# Nanobody variants against a peptidylprolyl isomerase

Target, a peptidylprolyl isomerase from the FCB group: MRAAHIVVDNEALAEVLLTKAKAGADFSLLARTHSKDPSGSDGGDLGPFKPGDLIPAFEQLVQSLAPGDVGGALKTPRGFHVIKRIY

Starting nanobody (VHH), numbered sequentially along the chain: EVQLVESGGGLVQPGGSLRLSCAASGGTSSGNVMGWFRQAPGKEREFVAAIDMFDGTGAYADSVKGRFTISADNSKNTAYLQMNSLKPEDTAVYYCAKLIGRGAGDWGQGTLVTVSS

Predicted structure:
């Protein structure tokens, strides 16, 4: 599986970004603009991962999405995540 | 320094409506997301709605979708929350927040909404 994410400290911002992404906004641009995670400079791309590499709730959310779909906002200890499944 | 002034709270009957306002003033704010949170007695503060003041994109908690509408007047730097079909469960202190960048923003003082017959 492969996914991208945007991580922010505030739920309201995460919900707005999720709404924009579902409406077709450029996910990579949103990540470069808003994400506090180091991956933000690469458009939020986490690269390929396999079961067990990431937090179970994150992986389960990605598995529930079709490739290209956006989900969230997912709360983790790192903040609020907006998630796009790549494949 | 950004100042946030909430208004519009009050006592209403179930099924009634209220409109909350949050006016921001002062400072050179670059944040463009304003949001509403609420806290009922004995509960944690929860997200209600937010709007991107720049393009008008609104987001809502599931518990208020279809009943609450957020809007903005950028010329007044003000966000509005129209609350329709109010329920006793909506009783809470409602807080406005302005989110600056990706971090924590400023908070208002809160306005009490009581929904009771």
């Amino acid at each position: 599986m492969r996914a991208a994410h945007i991580v922010v400290d505030n739920e309201a911002l995460a919900e707005v970004l999720l709404t924009k992404a579902k409406a077709g906004a450029d996910f990579s641009l949103l990540a470069r603009t808003h994400s506090k995670d180091p991956s933000g400079s690469d458009g939020g791309d986490l690269g390929p991962f396999k079961p067990g590499d990431l937090i179970p709730a994150f992986e389960q959310l990605v598995q529930s999405l079709a490739p290209g779909d956006v989900g969230g906002a997912l709360k983790t200890p790192r903040g609020f995540h907006v998630i796009k499944r790549i494949y | 320094e950004v100042q946030l002034v909430e208004s519009g709270g009050g006592l209403v009957q179930p099924g009634g409506s209220l409109r909350l306002s949050c006016a921001a003033s002062g400072g050179t704010s670059s944040g463009n997301v304003m949001g509403w949170f609420r806290q009922a007695p004995g509960k944690e503060r929860e997200f209600v709605a937010a709007i991107d003041m720049f393009d008008g994109t609104g987001a809502y908690a599931d518990s208020v979708k279809g009943r609450f509408t957020i809007s903005a007047d950028n010329s007044k730097n003000t966000a509005y929350l129209q609350m329709n079909s109010l329920k006793p469960e909506d009783t809470a202190v409602y807080y406005c927040a302005k989110l600056i960048g990706r971090g924590a923003g400023d908070w208002g003082q809160g306005t009490l909404v009581t929904v009771s017959s």

All structures and binding outcomes here are computed predictions, with no measurements behind them.

1. D55K. Binder Asp55, in CDR2, forms a salt bridge with Lys20 on a target helix. The substitution is predicted to weaken binding greatly, and no reliable complex emerges. Reversing the charge probably turns an attraction into repulsion between lysines. The starting design remains the current lead.

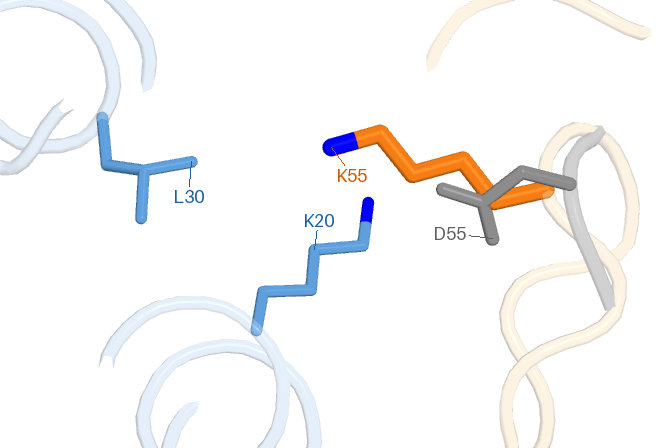
Overlay of D55K near target Lys20 and Leu30, with the old side chain gray, the new one orange and target residues blue. These views use one predicted model apiece and draw its polar contacts as dashes; a bond that most other predictions lack is treated as absent in the text.

2. I51V. Binder Ile51, in CDR2, only grazes target Val16. The variant ranks about the same and is not kept. Valine makes the same marginal contact, so the missing methyl group seems to matter little.

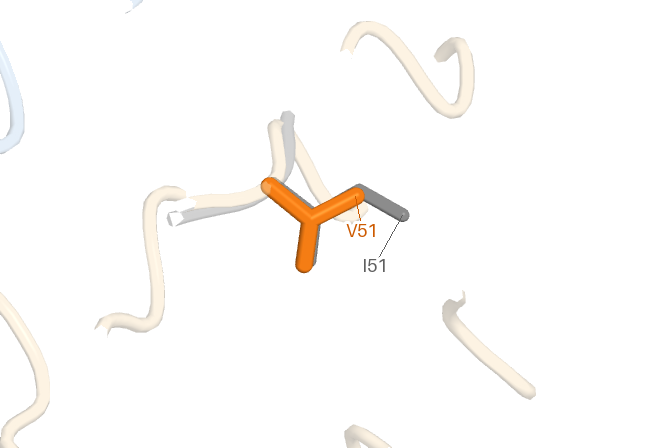
Close-up of I51V, with no target residue near enough to draw.

3. R102T. Binder Arg102, in CDR3, rests against Lys36 in a target loop. Predicted binding is essentially unchanged, and arginine stays. Thr102 just brushes target Asp9, while binder Leu99 loses its packing on target Leu13. The long, positive side chain appears dispensable in this design.

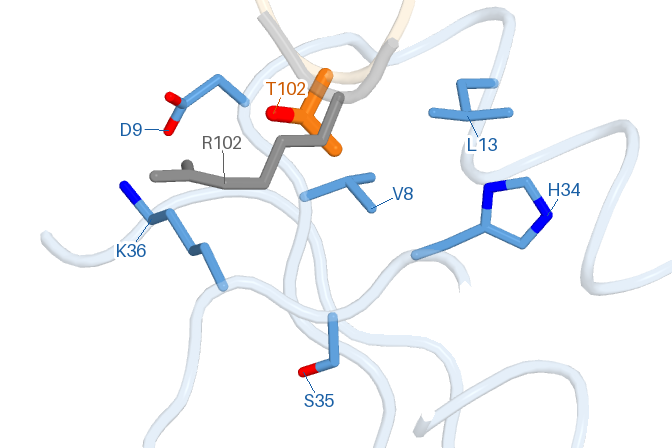
Close-up of R102T with target Asp9, His34, Ser35 and Lys36.

4. D52T+T57Y+G58Y+A59R. In the binder's CDR2, Asp52 packs and pairs with target Lys20, Thr57 lies against target Thr19 and Lys20, Gly58 skims Thr19, and Ala59 meets target Glu15 and Val16. This variant underperforms badly in silico, with no dependable pose. Losing a salt bridge and crowding the helix are both plausible causes, but they cannot be separated.

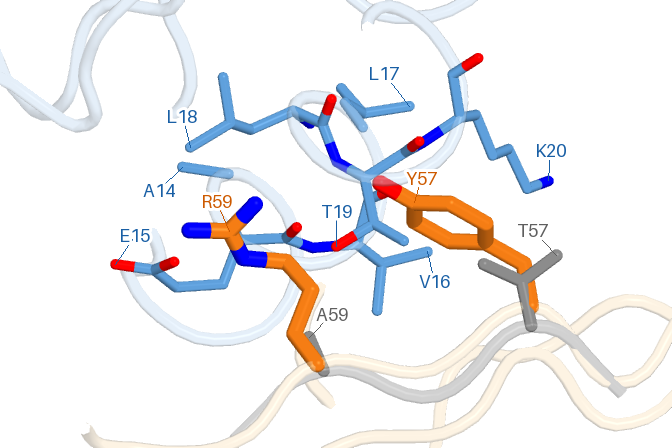
Overlay of A59R and T57Y near target Glu15, Val16, Thr19 and Lys20.

5. L99P. Binder Leu99, in CDR3, packs against target Asn10, Ala12 and Leu13, where the helix begins. The variant is predicted to bind better and becomes the current lead. Pro99 keeps only the Asn10 contact, but binder Val33 now reaches target Ala12, and framework Phe37 reaches target Glu11. The compact ring may restrain CDR3 and let its neighbors settle closer.

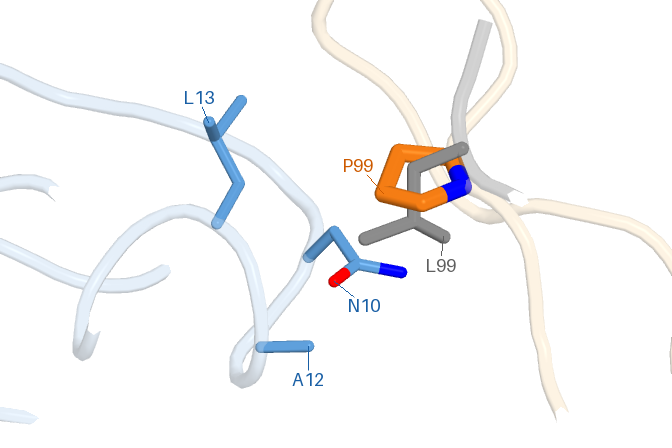
Close-up of L99P with target Asn10, Ala12 and Leu13.

6. G101S. Binder Gly101, in CDR3, lightly touches target Leu13. The variant ranks level with the current lead and is set aside. Ser101 hydrogen-bonds to the backbones of target Asp9 and His34; binder Gly103 also bonds to Asp9, and Pro99 packs on target Leu13. However, binder Arg102 loses its Asp9 backbone bond and His34 packing, and Val33 leaves target Ala12. Gains and losses seem to cancel.

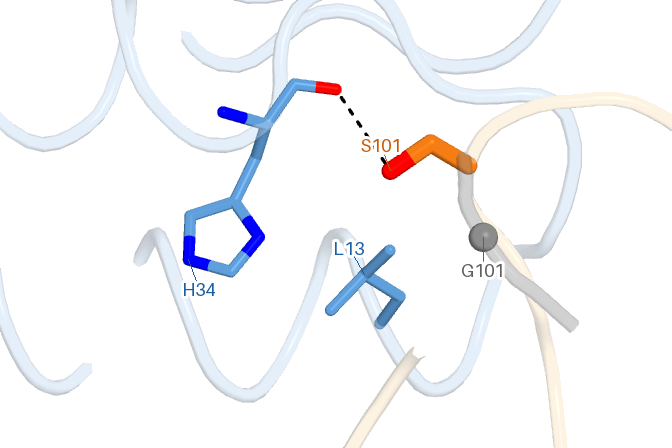
Overlay of G101S near target Leu13 and His34.

7. G35A+D52G+G58T+R102K. Binder Gly35, in CDR1, grazes target Ala12, Gly58 grazes target Thr19, and Asp52 pairs with target Lys20. Binder Arg102 hydrogen-bonds to the target backbone at Asp9 and Thr33 through Ser35, and packs along His34 through Lys36. A much weaker binder is expected, and its placement is uncertain. Removing the Asp52 charge is one candidate cause, though no substitution is isolated.

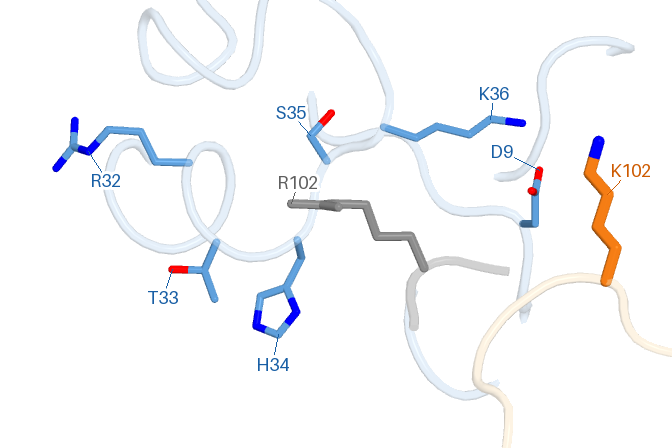
Overlay of R102K near target Asp9, Thr33, His34, Ser35 and Lys36.

8. V33L+T57S+G58Y+P99R. Binder Val33, in CDR1, sits on target Ala12, Leu13 and Val16. Binder Thr57 meets target Thr19 and Lys20, Gly58 skims Thr19, and Pro99 meets target Asn10. The variant ranks far worse, yielding no trustworthy complex. Larger side chains at 33, 58 and 99 may not fit against the helix, although their individual effects are unknown.

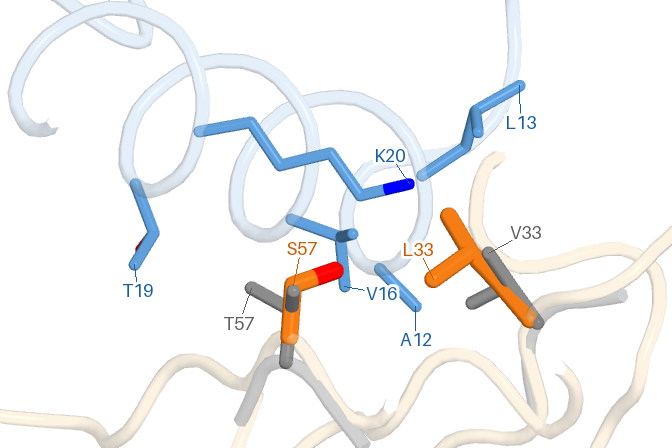
Overlay of V33L and T57S near target Ala12, Leu13, Val16, Thr19 and Lys20.

9. I100D+G101S. In the binder's CDR3, Ile100 has no stable target contact and Gly101 brushes target Leu13. The pair is predicted to strengthen binding and is carried forward. Asp100 grazes Leu13, the Ser101 backbone hydrogen-bonds to target His34, and binder Ala59 loses its packing on target Val16. Since G101S alone was neutral, Asp100 makes the difference, at least alongside serine. Its slight contact does not explain why.

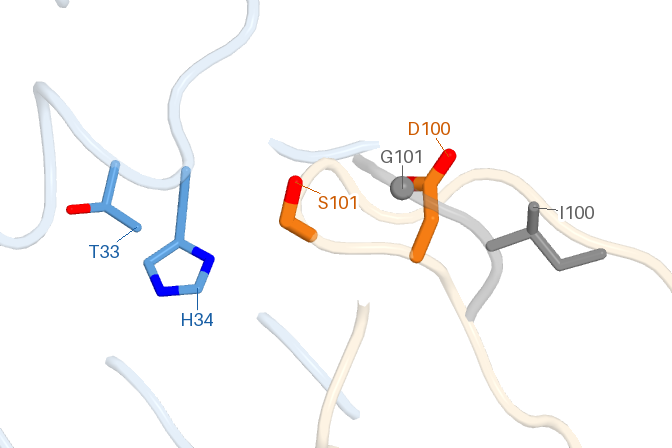
Close-up of G101S and I100D with target Thr33 and His34.

10. G103R. Binder Gly103, in CDR3, lies loosely beside target Asp9, Asn10 and Leu13. The variant is predicted to bind worse and is dropped. Arg103 finds no steady partner. Binder Ala59 regains target Val16, but the backbone bonds from binder Ser101 to target His34 and from Arg102 to target Asp9 disappear. In this background, replacing glycine may shift the loop without compensation.

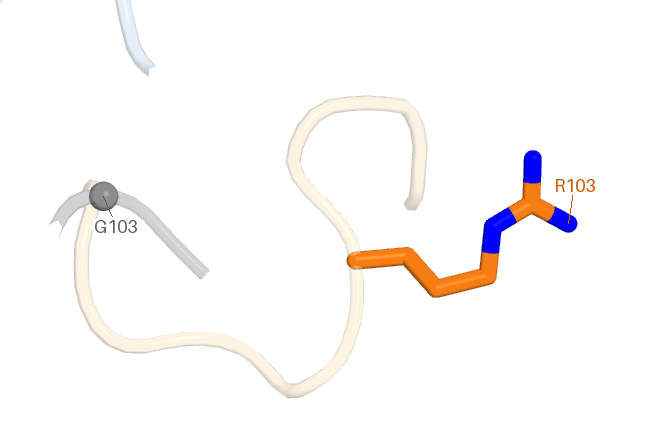
Overlay of G103R, with no target residue near enough to draw.

11. G35F+D55Y+A97K+S101G. Binder Gly35 and CDR3 Ala97 just reach target Ala12 and Asn10, respectively. Binder Asp55 pairs with target Lys20, and the Ser101 backbone bonds to target His34. The combination is predicted to weaken binding severely, and no convincing pose results. It removes a salt bridge and adds bulk near the start of the helix, either of which could be responsible.

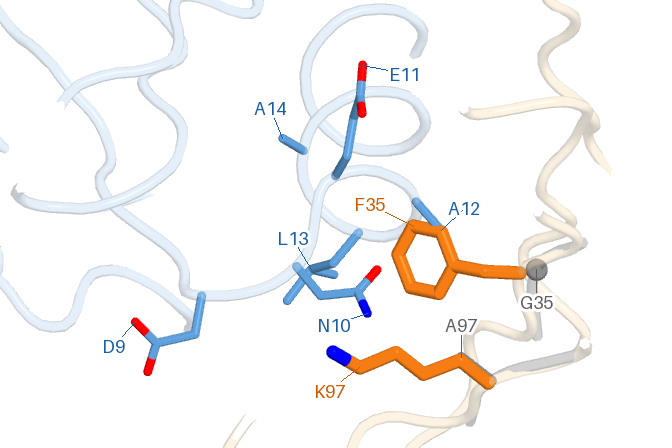
Overlay of G35F and A97K near target Asn10, Glu11, Ala12 and Leu13.

12. V33I+A50Y+S101H+G103K. Binder Val33 covers target Ala12, Leu13 and Val16, and CDR2 Ala50 also packs on Ala12. Binder Ser101 bonds to target His34, while Gly103 skims target Asp9, Asn10 and Leu13. In silico, the variant underperforms by a wide margin and cannot be placed reliably. Tyrosine may be too large for the space facing Ala12, but the other substitutions could contribute.

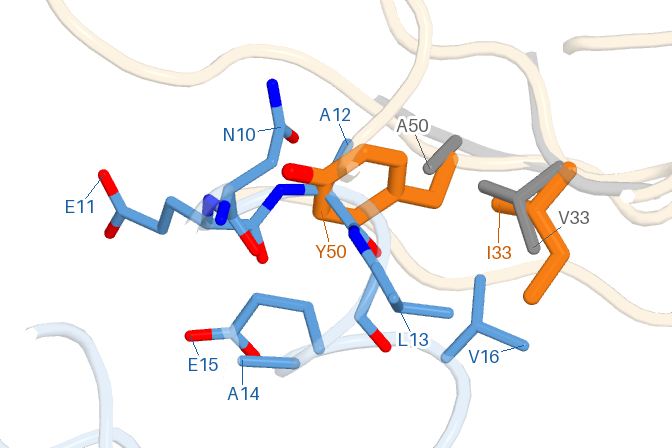
Overlay of V33I and A50Y near target Ala12, Leu13, Glu15 and Val16.

13. G31T+G105A. Neither binder glycine, Gly31 in CDR1 or Gly105 in CDR3, touches the target consistently. The variant ranks worse and is not retained. Thr31 now packs on target Leu13, and Ala105 brushes target Asn10. These added contacts do not account for the decline.

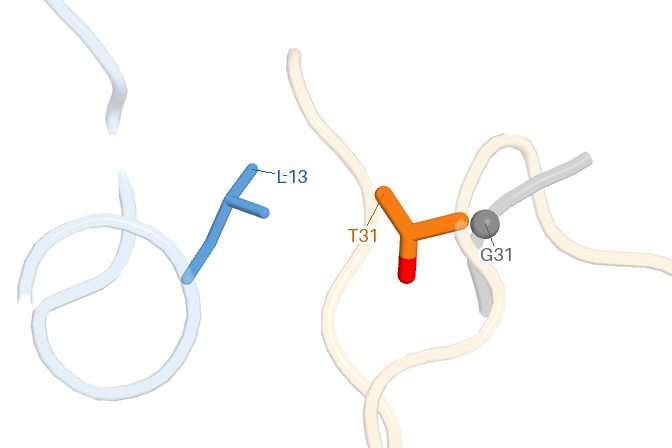
Close-up of G31T with target Leu13.

14. D52H+D55Y+R102F+G103S. Binder Asp52 and Asp55 both pair with target Lys20. Binder Arg102 bonds to the backbones of target Asp9 and Ser35, and Gly103 grazes target Asp9, Asn10 and Leu13. Binding is predicted to be far worse, with no credible pose. Leaving Lys20 without its acidic partners is a likely contributor, though the CDR3 changes cannot be excluded.

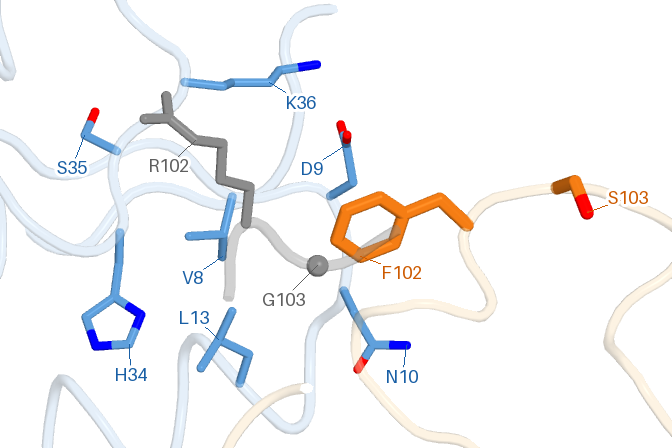
Overlay of R102F and G103S near target Asp9, Asn10, His34, Ser35 and Lys36.

15. G31T+G58A+G103R+G105A. Binder Gly31 and Gly105 have no steady contacts, Gly58 skims target Thr19, and Gly103 skims target Asp9, Asn10 and Leu13. The variant outperforms the current lead in silico and replaces it. Thr31 and binder Pro99 now pack on target Leu13, Ala58 and Ala105 graze Thr19 and Asn10, and Arg103 has no lasting partner. Binder Ser101 packs on target His34 and hydrogen-bonds to it, no longer through its own backbone. Binder Val33 leaves target Ala12, and Arg102 loses its Asp9 backbone bond. G103R and G31T+G105A each ranked worse earlier, so the gain may come from G58A, untested alone, or from the substitutions jointly restraining the loops.

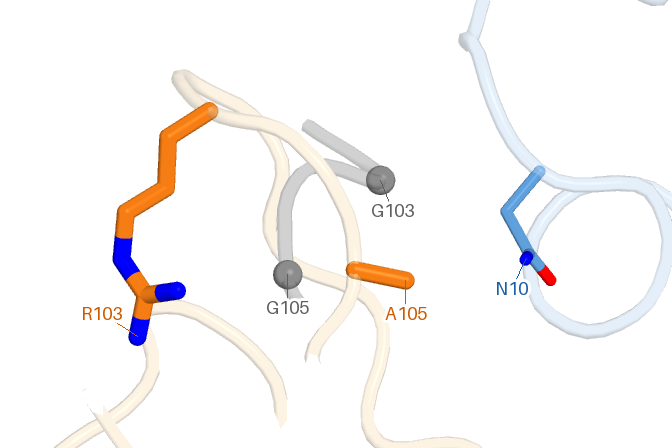
Overlay of G103R and G105A near target Asn10.

16. A50L. Binder Ala50 packs directly on target Ala12. This single substitution ranks far below the current lead, and the pose becomes unreliable. Although leucine is also hydrophobic, the helix probably sits too close to accommodate it, consistent with the earlier variant containing Tyr50.

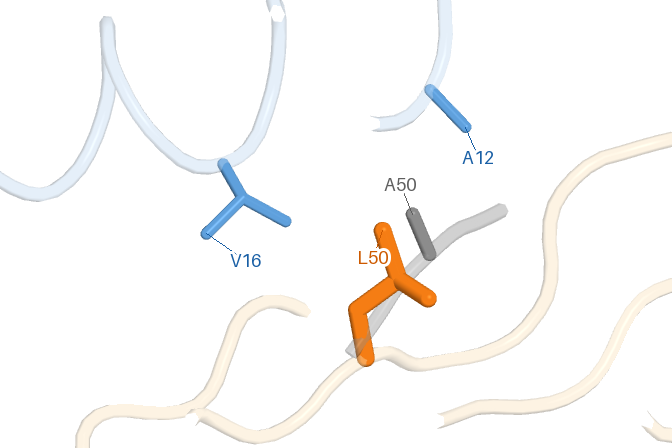
Close-up of A50L with target Ala12 and Val16.

17. G35L+A50L. Binder Gly35 grazes target Ala12, and Ala50 packs against the same residue. The variant is expected to be a much weaker binder, with no well-defined complex. Leu50 alone already has this effect, so the result shows only that Leu35 does not rescue it.

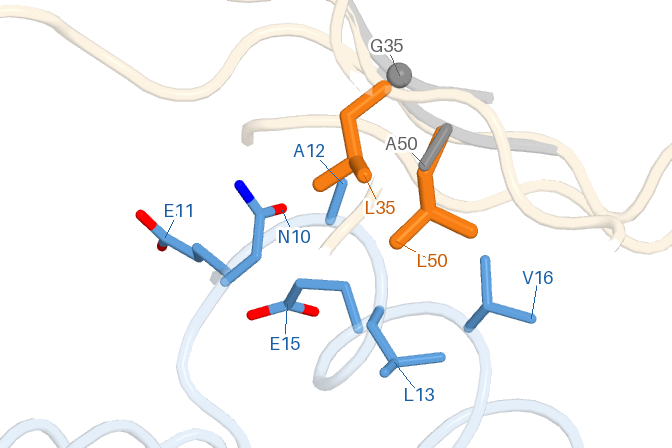
Overlay of A50L and G35L near target Asn10, Ala12, Leu13 and Val16.

18. D52Y+S101P. Binder Asp52 packs and pairs with target Lys20, while Ser101 packs on and hydrogen-bonds to target His34. The pair is predicted to weaken binding sharply. Tyr52 still lies on Lys20, and Pro101 lies on His34 and target Leu13, but the salt bridge and hydrogen bond are gone. Binder Thr31 also loses Leu13. Packing apparently cannot replace the polar interactions, though either substitution could dominate.

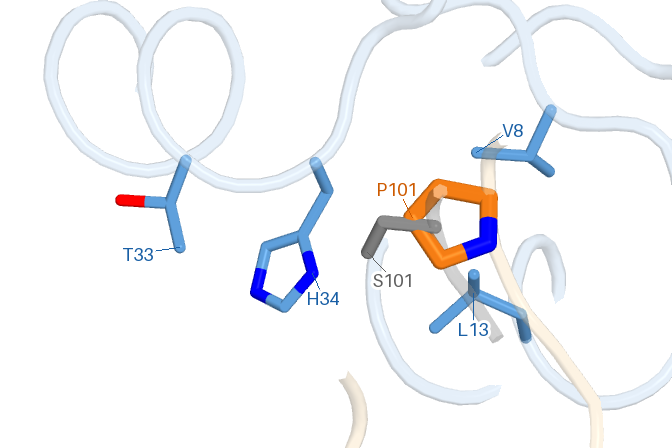
Close-up of S101P with target Leu13, Thr33 and His34.

19. S101H. Binder Ser101 hydrogen-bonds to target His34 and rests against it. The ranking is effectively unchanged, so serine stays. His101 preserves both interactions, and binder Val33 regains target Ala12. This position seems to tolerate a larger polar side chain.

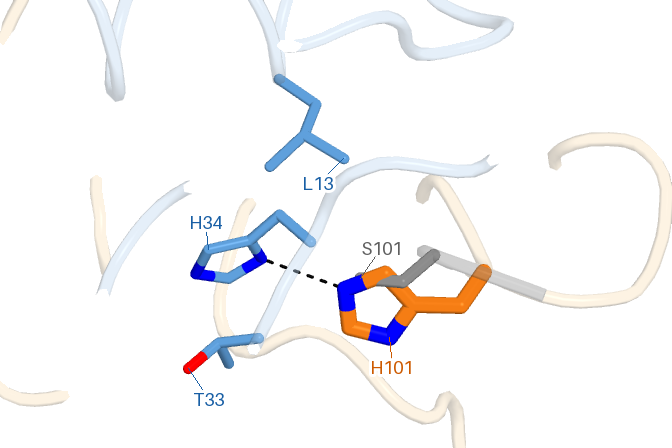
Close-up of S101H with target Leu13, Thr33 and His34.

The best design is variant 15, which carries G31T+G58A+L99P+I100D+G101S+G103R+G105A. It ranks far better than the start, and its interface is predicted with confidence.

Final sequence: EVQLVESGGGLVQPGGSLRLSCAASGGTSSTNVMGWFRQAPGKEREFVAAIDMFDGTAAYADSVKGRFTISADNSKNTAYLQMNSLKPEDTAVYYCAKPDSRRAADWGQGTLVTVSS

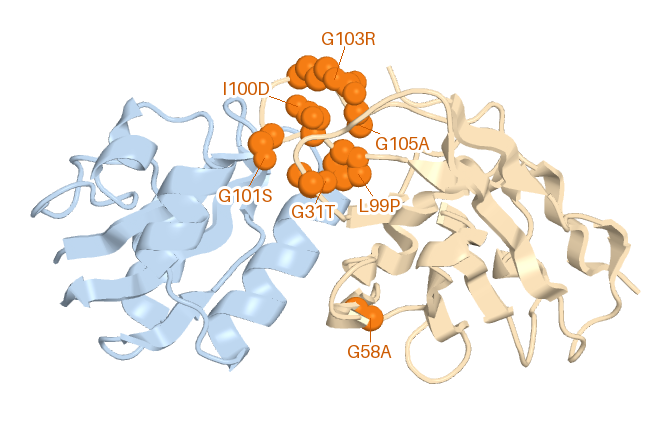
The final complex, with the target pale blue, the binder pale orange and side chains that differ from the start as orange spheres.

Against this target, the predictions favor a binder that fits closely along the helix from Glu11 to Lys20. Target Lys20 calls for acidic partners at binder positions 52 and 55, with Thr57 packing alongside. Charge reversal at 55 is highly unfavorable on its own, and every combination that removes either aspartate ranks far worse.

Around the start of the helix, the predictions favor a small Ala50 facing target Ala12, flanked by the binder's aromatic Phe37 and Phe47. Binder Thr31, Val33 and Pro99 cover target Leu13, with Val33 also meeting Val16 and Ala59 meeting Glu15. Proline is preferred to leucine at 99. Bulk is best avoided at 50, and possibly at 35 and 58, where the evidence comes only from combinations.

In CDR3, the predictions favor Asp100 with Ser101, and histidine also serves at 101 as a hydrogen-bonding partner for target His34. Binder Arg102 bonds to the backbone of target Thr33, although threonine was tolerated there in the starting design. Thr31, Ala58, Arg103 and Ala105 are supported only as a set, and extra contacts alone do not ensure better predicted binding.